Q: What surface of the target does this binder cover? The target is an antitoxin Xre/MbcA/ParS-like toxin-binding domain-containing protein from Variovorax, possibly one domain of it, and the design is an 85-residue minibinder.

Target sequence: MQADARQAVMSSGHWLGVAEVATLARCTQAEASAQTIQWERAGRIFAIETEQGHLFPDYGFDPDNGYRPRASLKRVLDVFCGSKTAWGMAYWFMSINSYLGGRRPQDVLLADPDRVVLAARDEIQGVLHG

Starting binder: DREVIEDIIDLLFDRLYDAFDDHGENSKEAKEARKEFEKLVKKYSKEEKGSKRLQKMLNKLQEILKKEMTMSAVIKMMVIVLEFA

Structure prediction before any mutation:
Amino acid sequence: MQADARQAVMSSGHWLGVAEVATLARCTQAEASAQTIQWERAGRIFAIETEQGHLFPDYGFDPDNGYRPRASLKRVLDVFCGSKTAWGMAYWFMSINSYLGGRRPQDVLLADPDRVVLAARDEIQGVLHG
Amino acid sequence: DREVIEDIIDLLFDRLYDAFDDHGENSKEAKEARKEFEKLVKKYSKEEKGSKRLQKMLNKLQEILKKEMTMSAVIKMMVIVLEFA
């Protein structure tokens, strides 16, 4: 039920703690912690709270830009604008989406971020209507 | 100490870091944000407001601000502030 959905999210992709972000971004854990705090405050990335801790989605980072958040992720998060919980967003990102031709938003975000933004707008209309 | 820390976080995290990250360390925005942050730290250090622990943190920030301001230096100051809080 609820546990099955959360387990699906956790198994659907890579989820990173601050220590892993620090390794990938080639900085100290303290530096990664400070930056991720500000990135969350600025709405540039989100995290889920789990038994393993505070985890960020790997698809939200840009390995070609020092493992900083992708600008495209912020565009999608701005559409949701607090209408979804962190887990709700994670579930949406891992779910097959007809607006994306049966692909998952997390798999499309790099190649076609404009389409992911449109899919998010369509999702918001559905949530509001029911 | 709370009012001082909140002012510092607002300028350091929400202005200075974002200016560096969005516009680059050599940008007009980054230089302006640095000047405002330097003013704030100097003001609170000169007023000797708050605890000895707070004044020690302000001294650490001032030492970093005396040097060439890089993104690494900004992040180091953010770490110092978080360790205090």

A: It covers a mostly helical patch. Binder helix 4 lies against target Ala30, Glu31, Ala34, Gln35 and Ile37. Binder helix 1 meets a more polar area formed by target Gln35, Gln38, Trp39 and Arg41, with Arg44 and Arg68 in loops. All structures and binding outcomes here are computed rather than measured. Each mutant is compared with its parent, the best binder so far.

Q: What happens with tyrosine in place of both Asp21 and Val79 in the binder?

A: Asp21 forms salt bridges with target Arg44 and Arg68, while Val79 rests against target Ala30 and Glu31. Predicted affinity is much lower. The mutant cannot be placed reliably on the target, so its contacts are unknown. Lost charge pairing or crowding by the rings could be responsible.

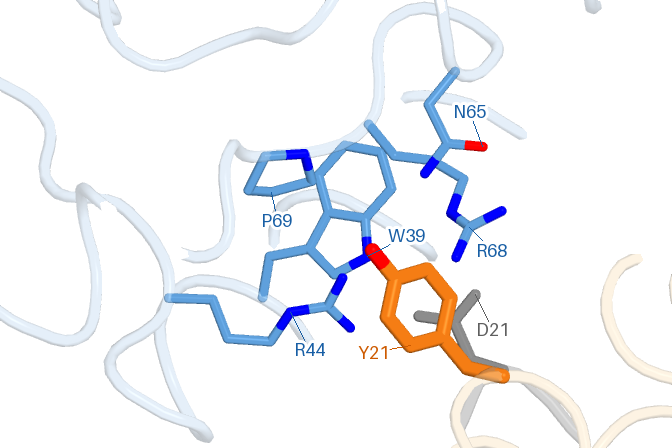
Tyrosine (orange) in place of Asp21 (gray), overlaid on the parent's pose, with target Trp39, Arg44, Asn65, Arg68 and Pro69 in blue. Each close-up shows one of several predicted models, with close polar atoms joined by dashes; some don't hold up in repeat predictions, and the text doesn't count them.

Q: And glycine in place of Lys67, with valine in place of Leu82?

A: Lys67 is a loop residue without lasting target contact, and Leu82 sits against target Ala34 and Ile37. The pair is expected to reduce affinity greatly. No dependable complex emerges, so the effects of a looser loop and a shorter side chain cannot be separated.

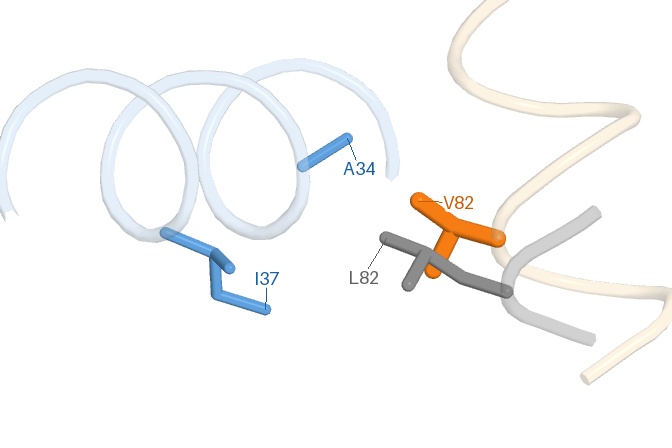
Valine in place of Leu82, with target Ala34 and Ile37.

Q: What about proline in place of Asp18, and alanine in place of both Lys52 and Val79?

A: Asp18 hydrogen-bonds to target Gln38, Lys52 in helix 3 has no steady partner, and Val79 meets target Ala30 and Glu31. Predicted affinity increases greatly, and this mutant becomes the parent. Pro18 only grazes target Gln38, as Ala79 does target Ala30 and Ala34. Binder Asp10 gains a salt bridge to target Arg41, and target Gln38 gains packing from binder Met78 while losing its hydrogen bond to binder Asp14. The helices may settle into a better fit, though no single mutation can take the credit.

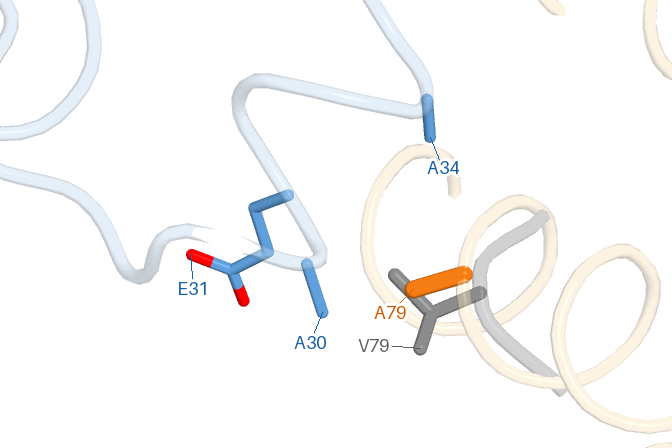
Alanine in place of Val79, with target Ala30, Glu31 and Ala34.

Q: How does histidine in place of Tyr17 fare, with glycine in place of Ala79?

A: Tyr17 hydrogen-bonds to target Gln35 and Trp39 and lies against target Gln35 and Gln38; Ala79 brushes the two target alanines. Predicted affinity decreases sharply. His17 hydrogen-bonds to target Gln35 and Gln38 but loses the Trp39 bond and Gln35 packing, and Gly79 just reaches target Ala34. The smaller ring probably spans the site less well, and glycine may loosen helix 4.

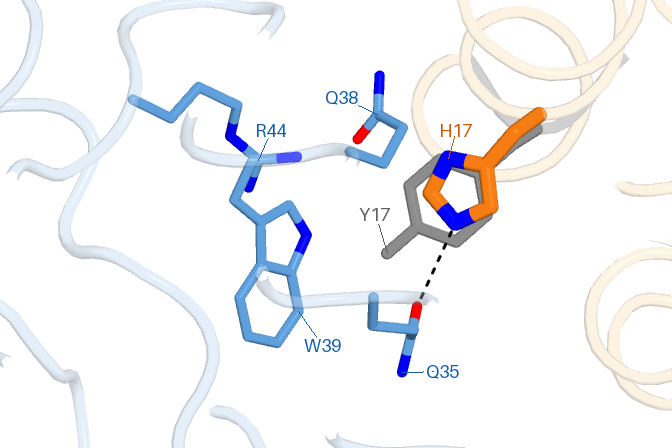
Histidine in place of Tyr17, with target Gln35, Gln38, Trp39 and Arg44.

Q: What of asparagine in place of Ile9 and valine in place of Ile75?

A: Ile9, in helix 1, lightly touches target Arg41, and Ile75, in helix 4, packs against target Glu31 and Gln35. Predicted affinity is lower. Asn9 gains a hydrogen bond to that arginine, and Val75 keeps both partners. The new bond may not repay valine's smaller surface or asparagine's poor fit to a helix.

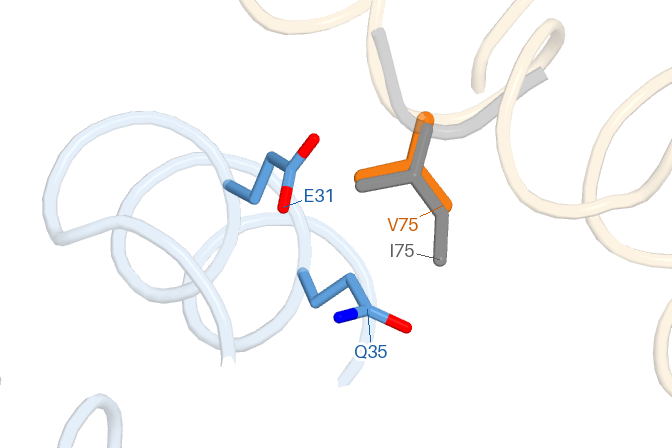
Valine in place of Ile75, with target Glu31 and Gln35.

Q: Suppose there is leucine in place of each of Asp10, Pro18 and Lys76?

A: Asp10 pairs with target Arg41, Pro18 skims target Gln38, and Lys76 in helix 4 has no stable contact. This mutant is expected to reduce affinity greatly. Its position on the target is uncertain, but losing the salt bridge is a plausible contributor.

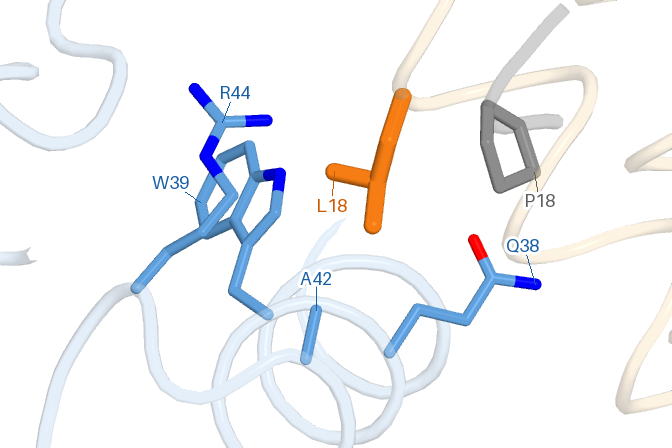
Leucine in place of Pro18, with target Gln38, Trp39, Ala42 and Arg44.

Q: And glycine in place of Asp21, with leucine in place of Ile75?

A: Asp21 bridges target Arg44 and Arg68, and Ile75 lies on target Glu31 and Gln35. Predicted affinity decreases. Leu75 keeps the same partners, whereas Gly21 has only a faint contact with target Arg68. The missing salt bridges are the likelier cause, though leucine's different shape may matter too.

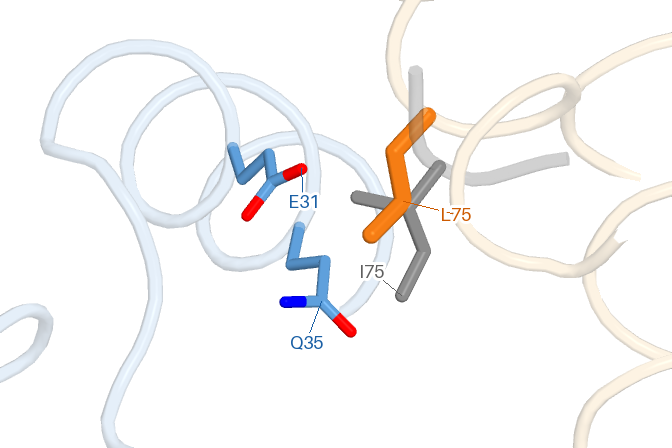
Leucine in place of Ile75, with target Glu31 and Gln35.

Q: What comes of serine in place of Asp10, glutamate in place of Lys76 and arginine in place of Leu82?

A: Asp10 pairs with target Arg41, Lys76 has no regular partner, and Leu82 covers target Ala34 and Ile37. Predicted affinity is lower. Ser10 only grazes target Arg41, Glu76 brushes target Glu31, and Arg82 packs against target Ile37 alone. A lost salt bridge and a charge on a nonpolar patch could both contribute.

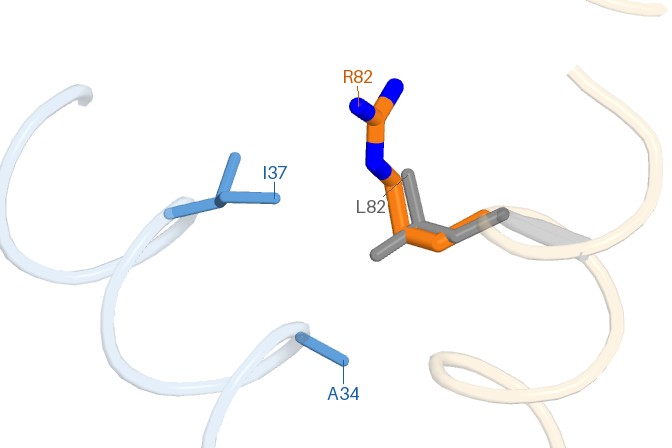
Arginine in place of Leu82, with target Ala34 and Ile37.

Q: How about threonine in place of Ile9 and aspartate in place of Asn26?

A: Ile9 skims target Arg41, while Asn26, in a loop, makes no lasting contact. Predicted affinity is about the same, so the parent stays. Thr9 keeps the light touch and Asp26 gains no partner, suggesting that position 9 does not need isoleucine.

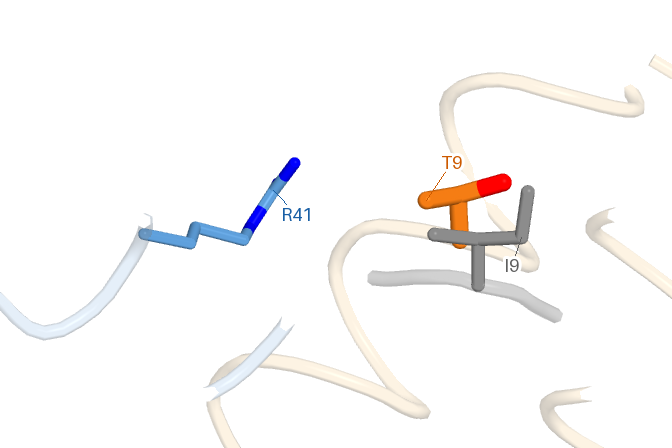
Threonine in place of Ile9, with target Arg41.

Q: And serine in place of Asp1, with valine in place of Leu82?

A: Asp1, at the chain's tip, has no steady contact, and Leu82 rests on target Ala34 and Ile37. The pair is expected to enhance affinity, and this mutant becomes the parent. Ser1 remains unengaged, Val82 keeps both partners, and binder Phe13 now packs against target Ile37. Perhaps the shorter side chain lets Phe13 approach. Valine here earlier accompanied a large predicted loss, so its effect may depend on the surrounding sequence.

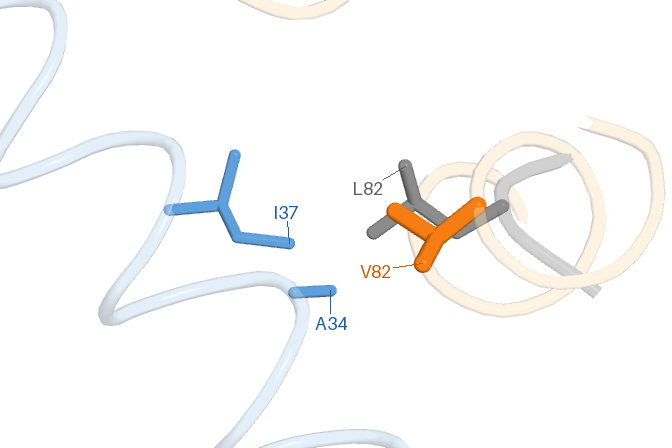
Valine in place of Leu82, with target Ala34 and Ile37.

Q: What does histidine in place of Tyr17 do alongside tyrosine in place of Lys76?

A: Tyr17 engages target Gln35, Gln38 and Trp39, while Lys76 holds nothing on the target. Predicted affinity decreases. Tyr76 finds no partner, and His17 again bonds to both glutamines while giving up the bond to target Trp39 and packing on target Gln35. That shared loss points to tyrosine's longer reach, although neither histidine mutant isolates it.

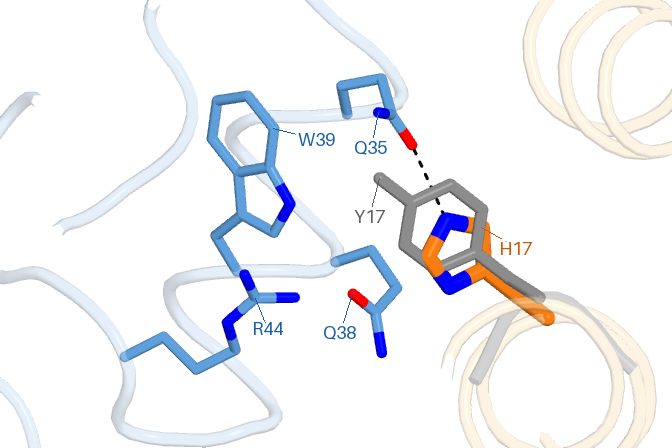
Histidine in place of Tyr17, with target Gln35, Gln38, Trp39 and Arg44.

Q: What about valine in place of Leu11, phenylalanine in place of Arg53 and isoleucine in place of Leu61?

A: Leu11 is in helix 1 and the others are in helix 3, all without stable target contacts. Predicted affinity is essentially unchanged, and the parent is kept. The replacements make no contacts either, which probably explains it.

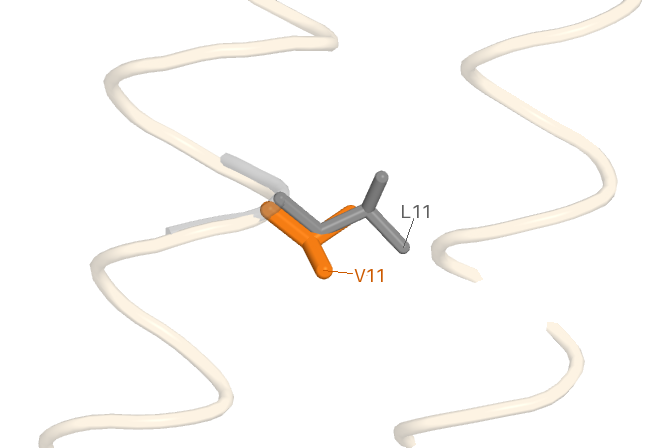
Valine in place of Leu11, with no target residue near enough to draw.

Q: And glutamate in place of Lys56, with glycine in place of Lys67?

A: Neither Lys56 in helix 3 nor Lys67 in its loop engages the target. Predicted affinity holds about level, and neither mutation is retained. Both new residues stay out of the interface, so Gly67 seems tolerable in this parent.

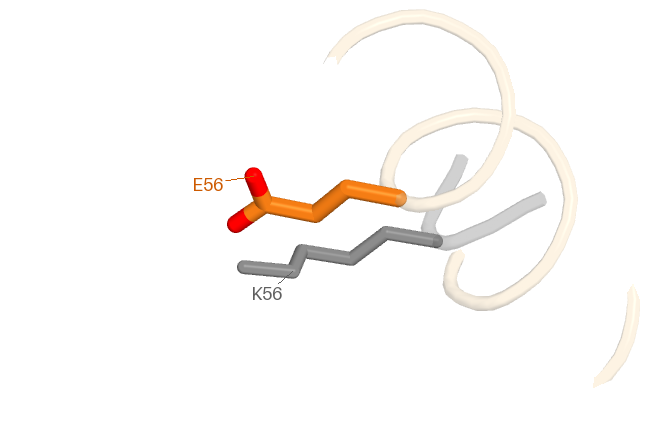
Glutamate in place of Lys56, with no target residue close enough to show.

Q: What follows from asparagine in place of Ser51 and phenylalanine in place of Met71?

A: Ser51, in a loop, and Met71, in helix 4, lack steady target contacts. Predicted affinity is similar to that of the parent, which stays. Asn51 has no partner, and Phe71 grazes target Gln35 and Arg68, presumably too lightly to matter.

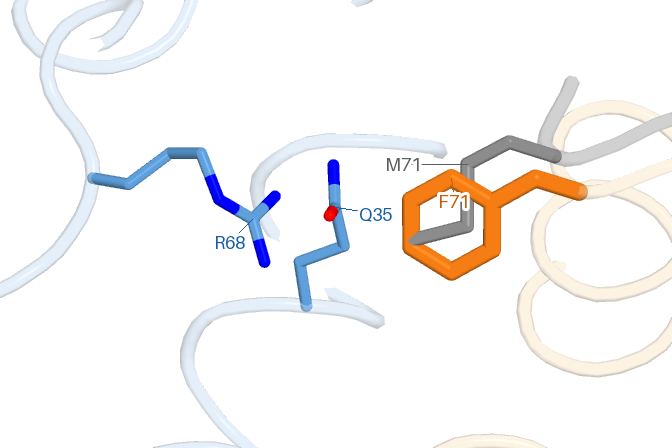
Phenylalanine in place of Met71, with target Gln35 and Arg68.

Q: What if phenylalanine in place of Met71 comes with methionine in place of Glu48 and alanine in place of Lys49?

A: Like Met71, these two loop residues have no lasting hold on the target. Predicted affinity hardly moves, leaving the parent as it is. The loop replacements remain unengaged, while Phe71 packs against target Arg68. Aromatic rings can pair favorably with arginine, but this contact brings no evident gain.

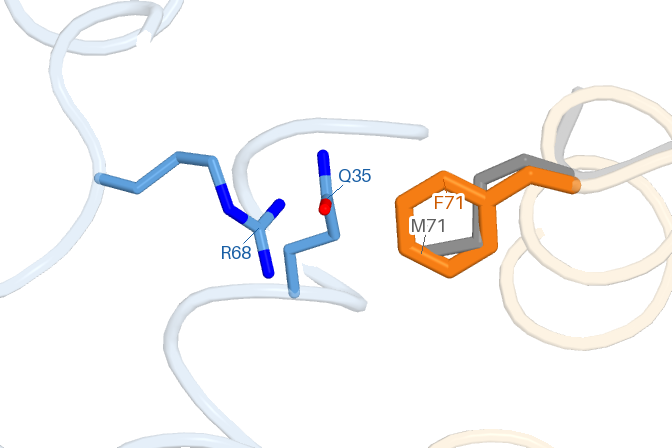
Phenylalanine in place of Met71, with target Gln35 and Arg68.

Q: How about tryptophan in place of Asp14, serine in place of Ile75 and glutamine in place of Ala79?

A: Asp14 forms a salt bridge with target Arg41, Ile75 meets target Glu31 and Gln35, and Ala79 now rests on target Ala30. Predicted affinity is far lower. No trustworthy bound arrangement results. Losing a charge, removing nonpolar surface and enlarging position 79 may disturb both contact helices at once.

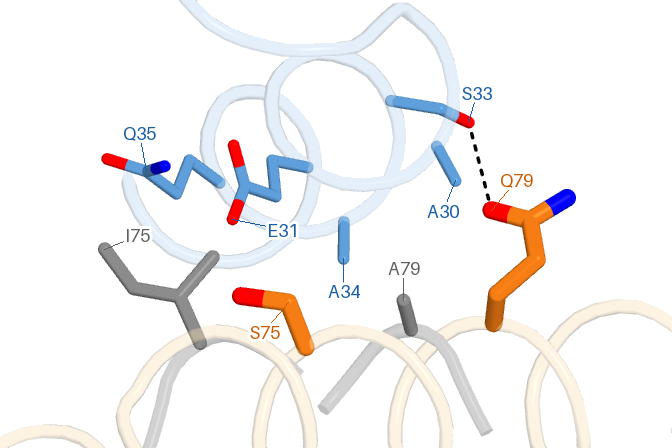
Serine in place of Ile75 and glutamine in place of Ala79, with target Ala30, Glu31, Ser33, Ala34 and Gln35.

Q: And glutamate in place of Lys56 together with phenylalanine in place of Met71?

A: Neither original residue consistently touches the target. Predicted affinity is about unchanged, so the parent remains. Glu56 has no partner and Phe71 skims target Gln35 and Arg68, suggesting that this edge accepts a ring without rewarding it.

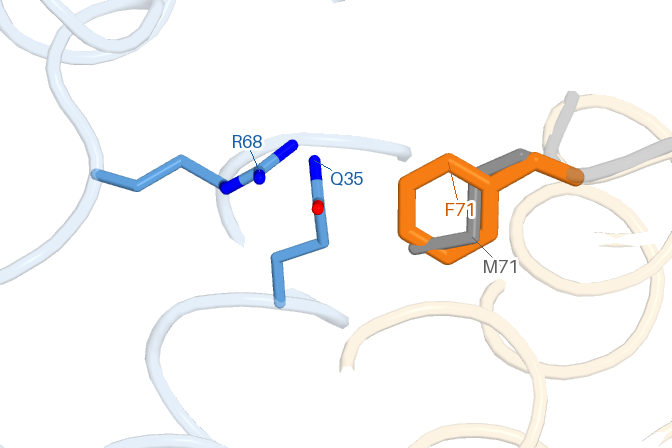
Phenylalanine in place of Met71, with target Gln35 and Arg68.

Q: What of glutamine in place of binder Arg34, with glycine in place of Lys67?

A: Arg34 in helix 2 and Lys67 in its loop both lack regular target contacts. The mutant is expected to leave affinity much the same and is not carried forward. Neither replacement engages the target, which is the likely reason.

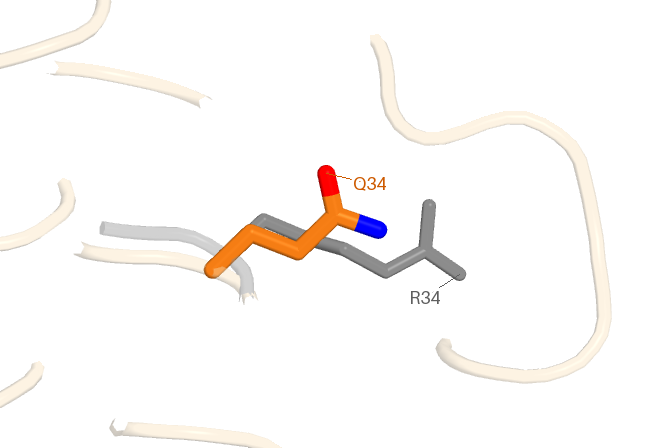
Glutamine in place of binder Arg34, with no target residue near enough to draw.

Q: And leucine in place of Tyr44, with aspartate in place of Ser51?

A: Binder Tyr44, in helix 2, and Ser51, in a loop, make no persistent target contact. Predicted affinity is comparable, and the parent stands. The new residues also lie outside the interface, where they apparently have little influence.

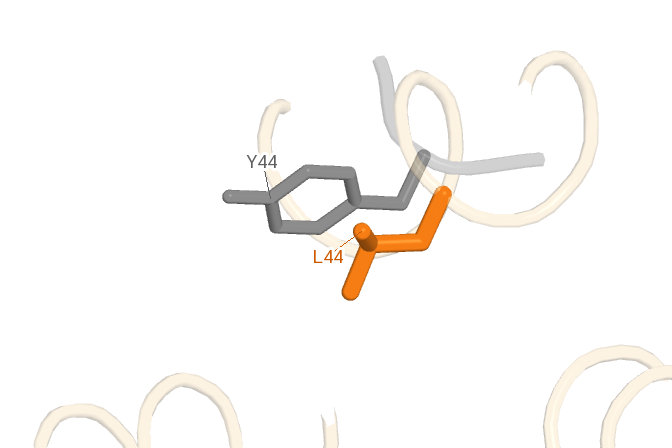
Leucine in place of binder Tyr44, with no target residue close enough to show.

Q: Which design is best overall?

A: It has serine in place of Asp1, proline in place of Asp18, alanine in place of both Lys52 and Val79, and valine in place of Leu82. Its predicted affinity is much higher than the starting binder's, and its interface is modelled with confidence.

Final binder: SREVIEDIIDLLFDRLYPAFDDHGENSKEAKEARKEFEKLVKKYSKEEKGSARLQKMLNKLQEILKKEMTMSAVIKMMAIVVEFA

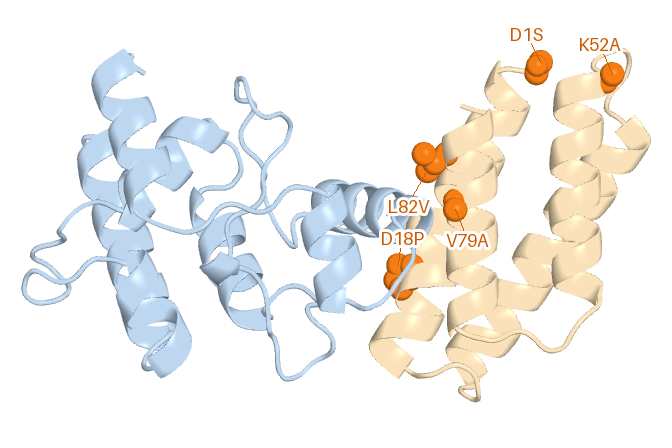
The whole final complex, with the target pale blue, the binder pale orange and side chains that differ from the start as orange spheres.

Q: What does this target want from a binder?

A: On binder helix 1, the predictions favor acidic side chains facing the target's arginines: Asp10 and Asp14 for target Arg41, and Asp21 for target Arg44 and Arg68. Between them they favor aromatic rings, with Phe13 lying across target Ile37, Gln38 and Arg41, and Tyr17 hydrogen-bonding to target Gln35 and Trp39.

On binder helix 4, they favor nonpolar side chains of fitting size: Ile75 against target Glu31 and Gln35, Met78 against target Ala34 and Gln38, a small Ala79 against target Ala30 and, in this background, Val82 against target Ala34 and Ile37.

They disfavor mutants that remove those acids, shorten Tyr17, replace Ile75, put glycine or a large residue at position 79, or put arginine at position 82. Changes confined to positions outside the interface make little predicted difference. Since the mutations all come in groups, each preference for a single position remains an inference.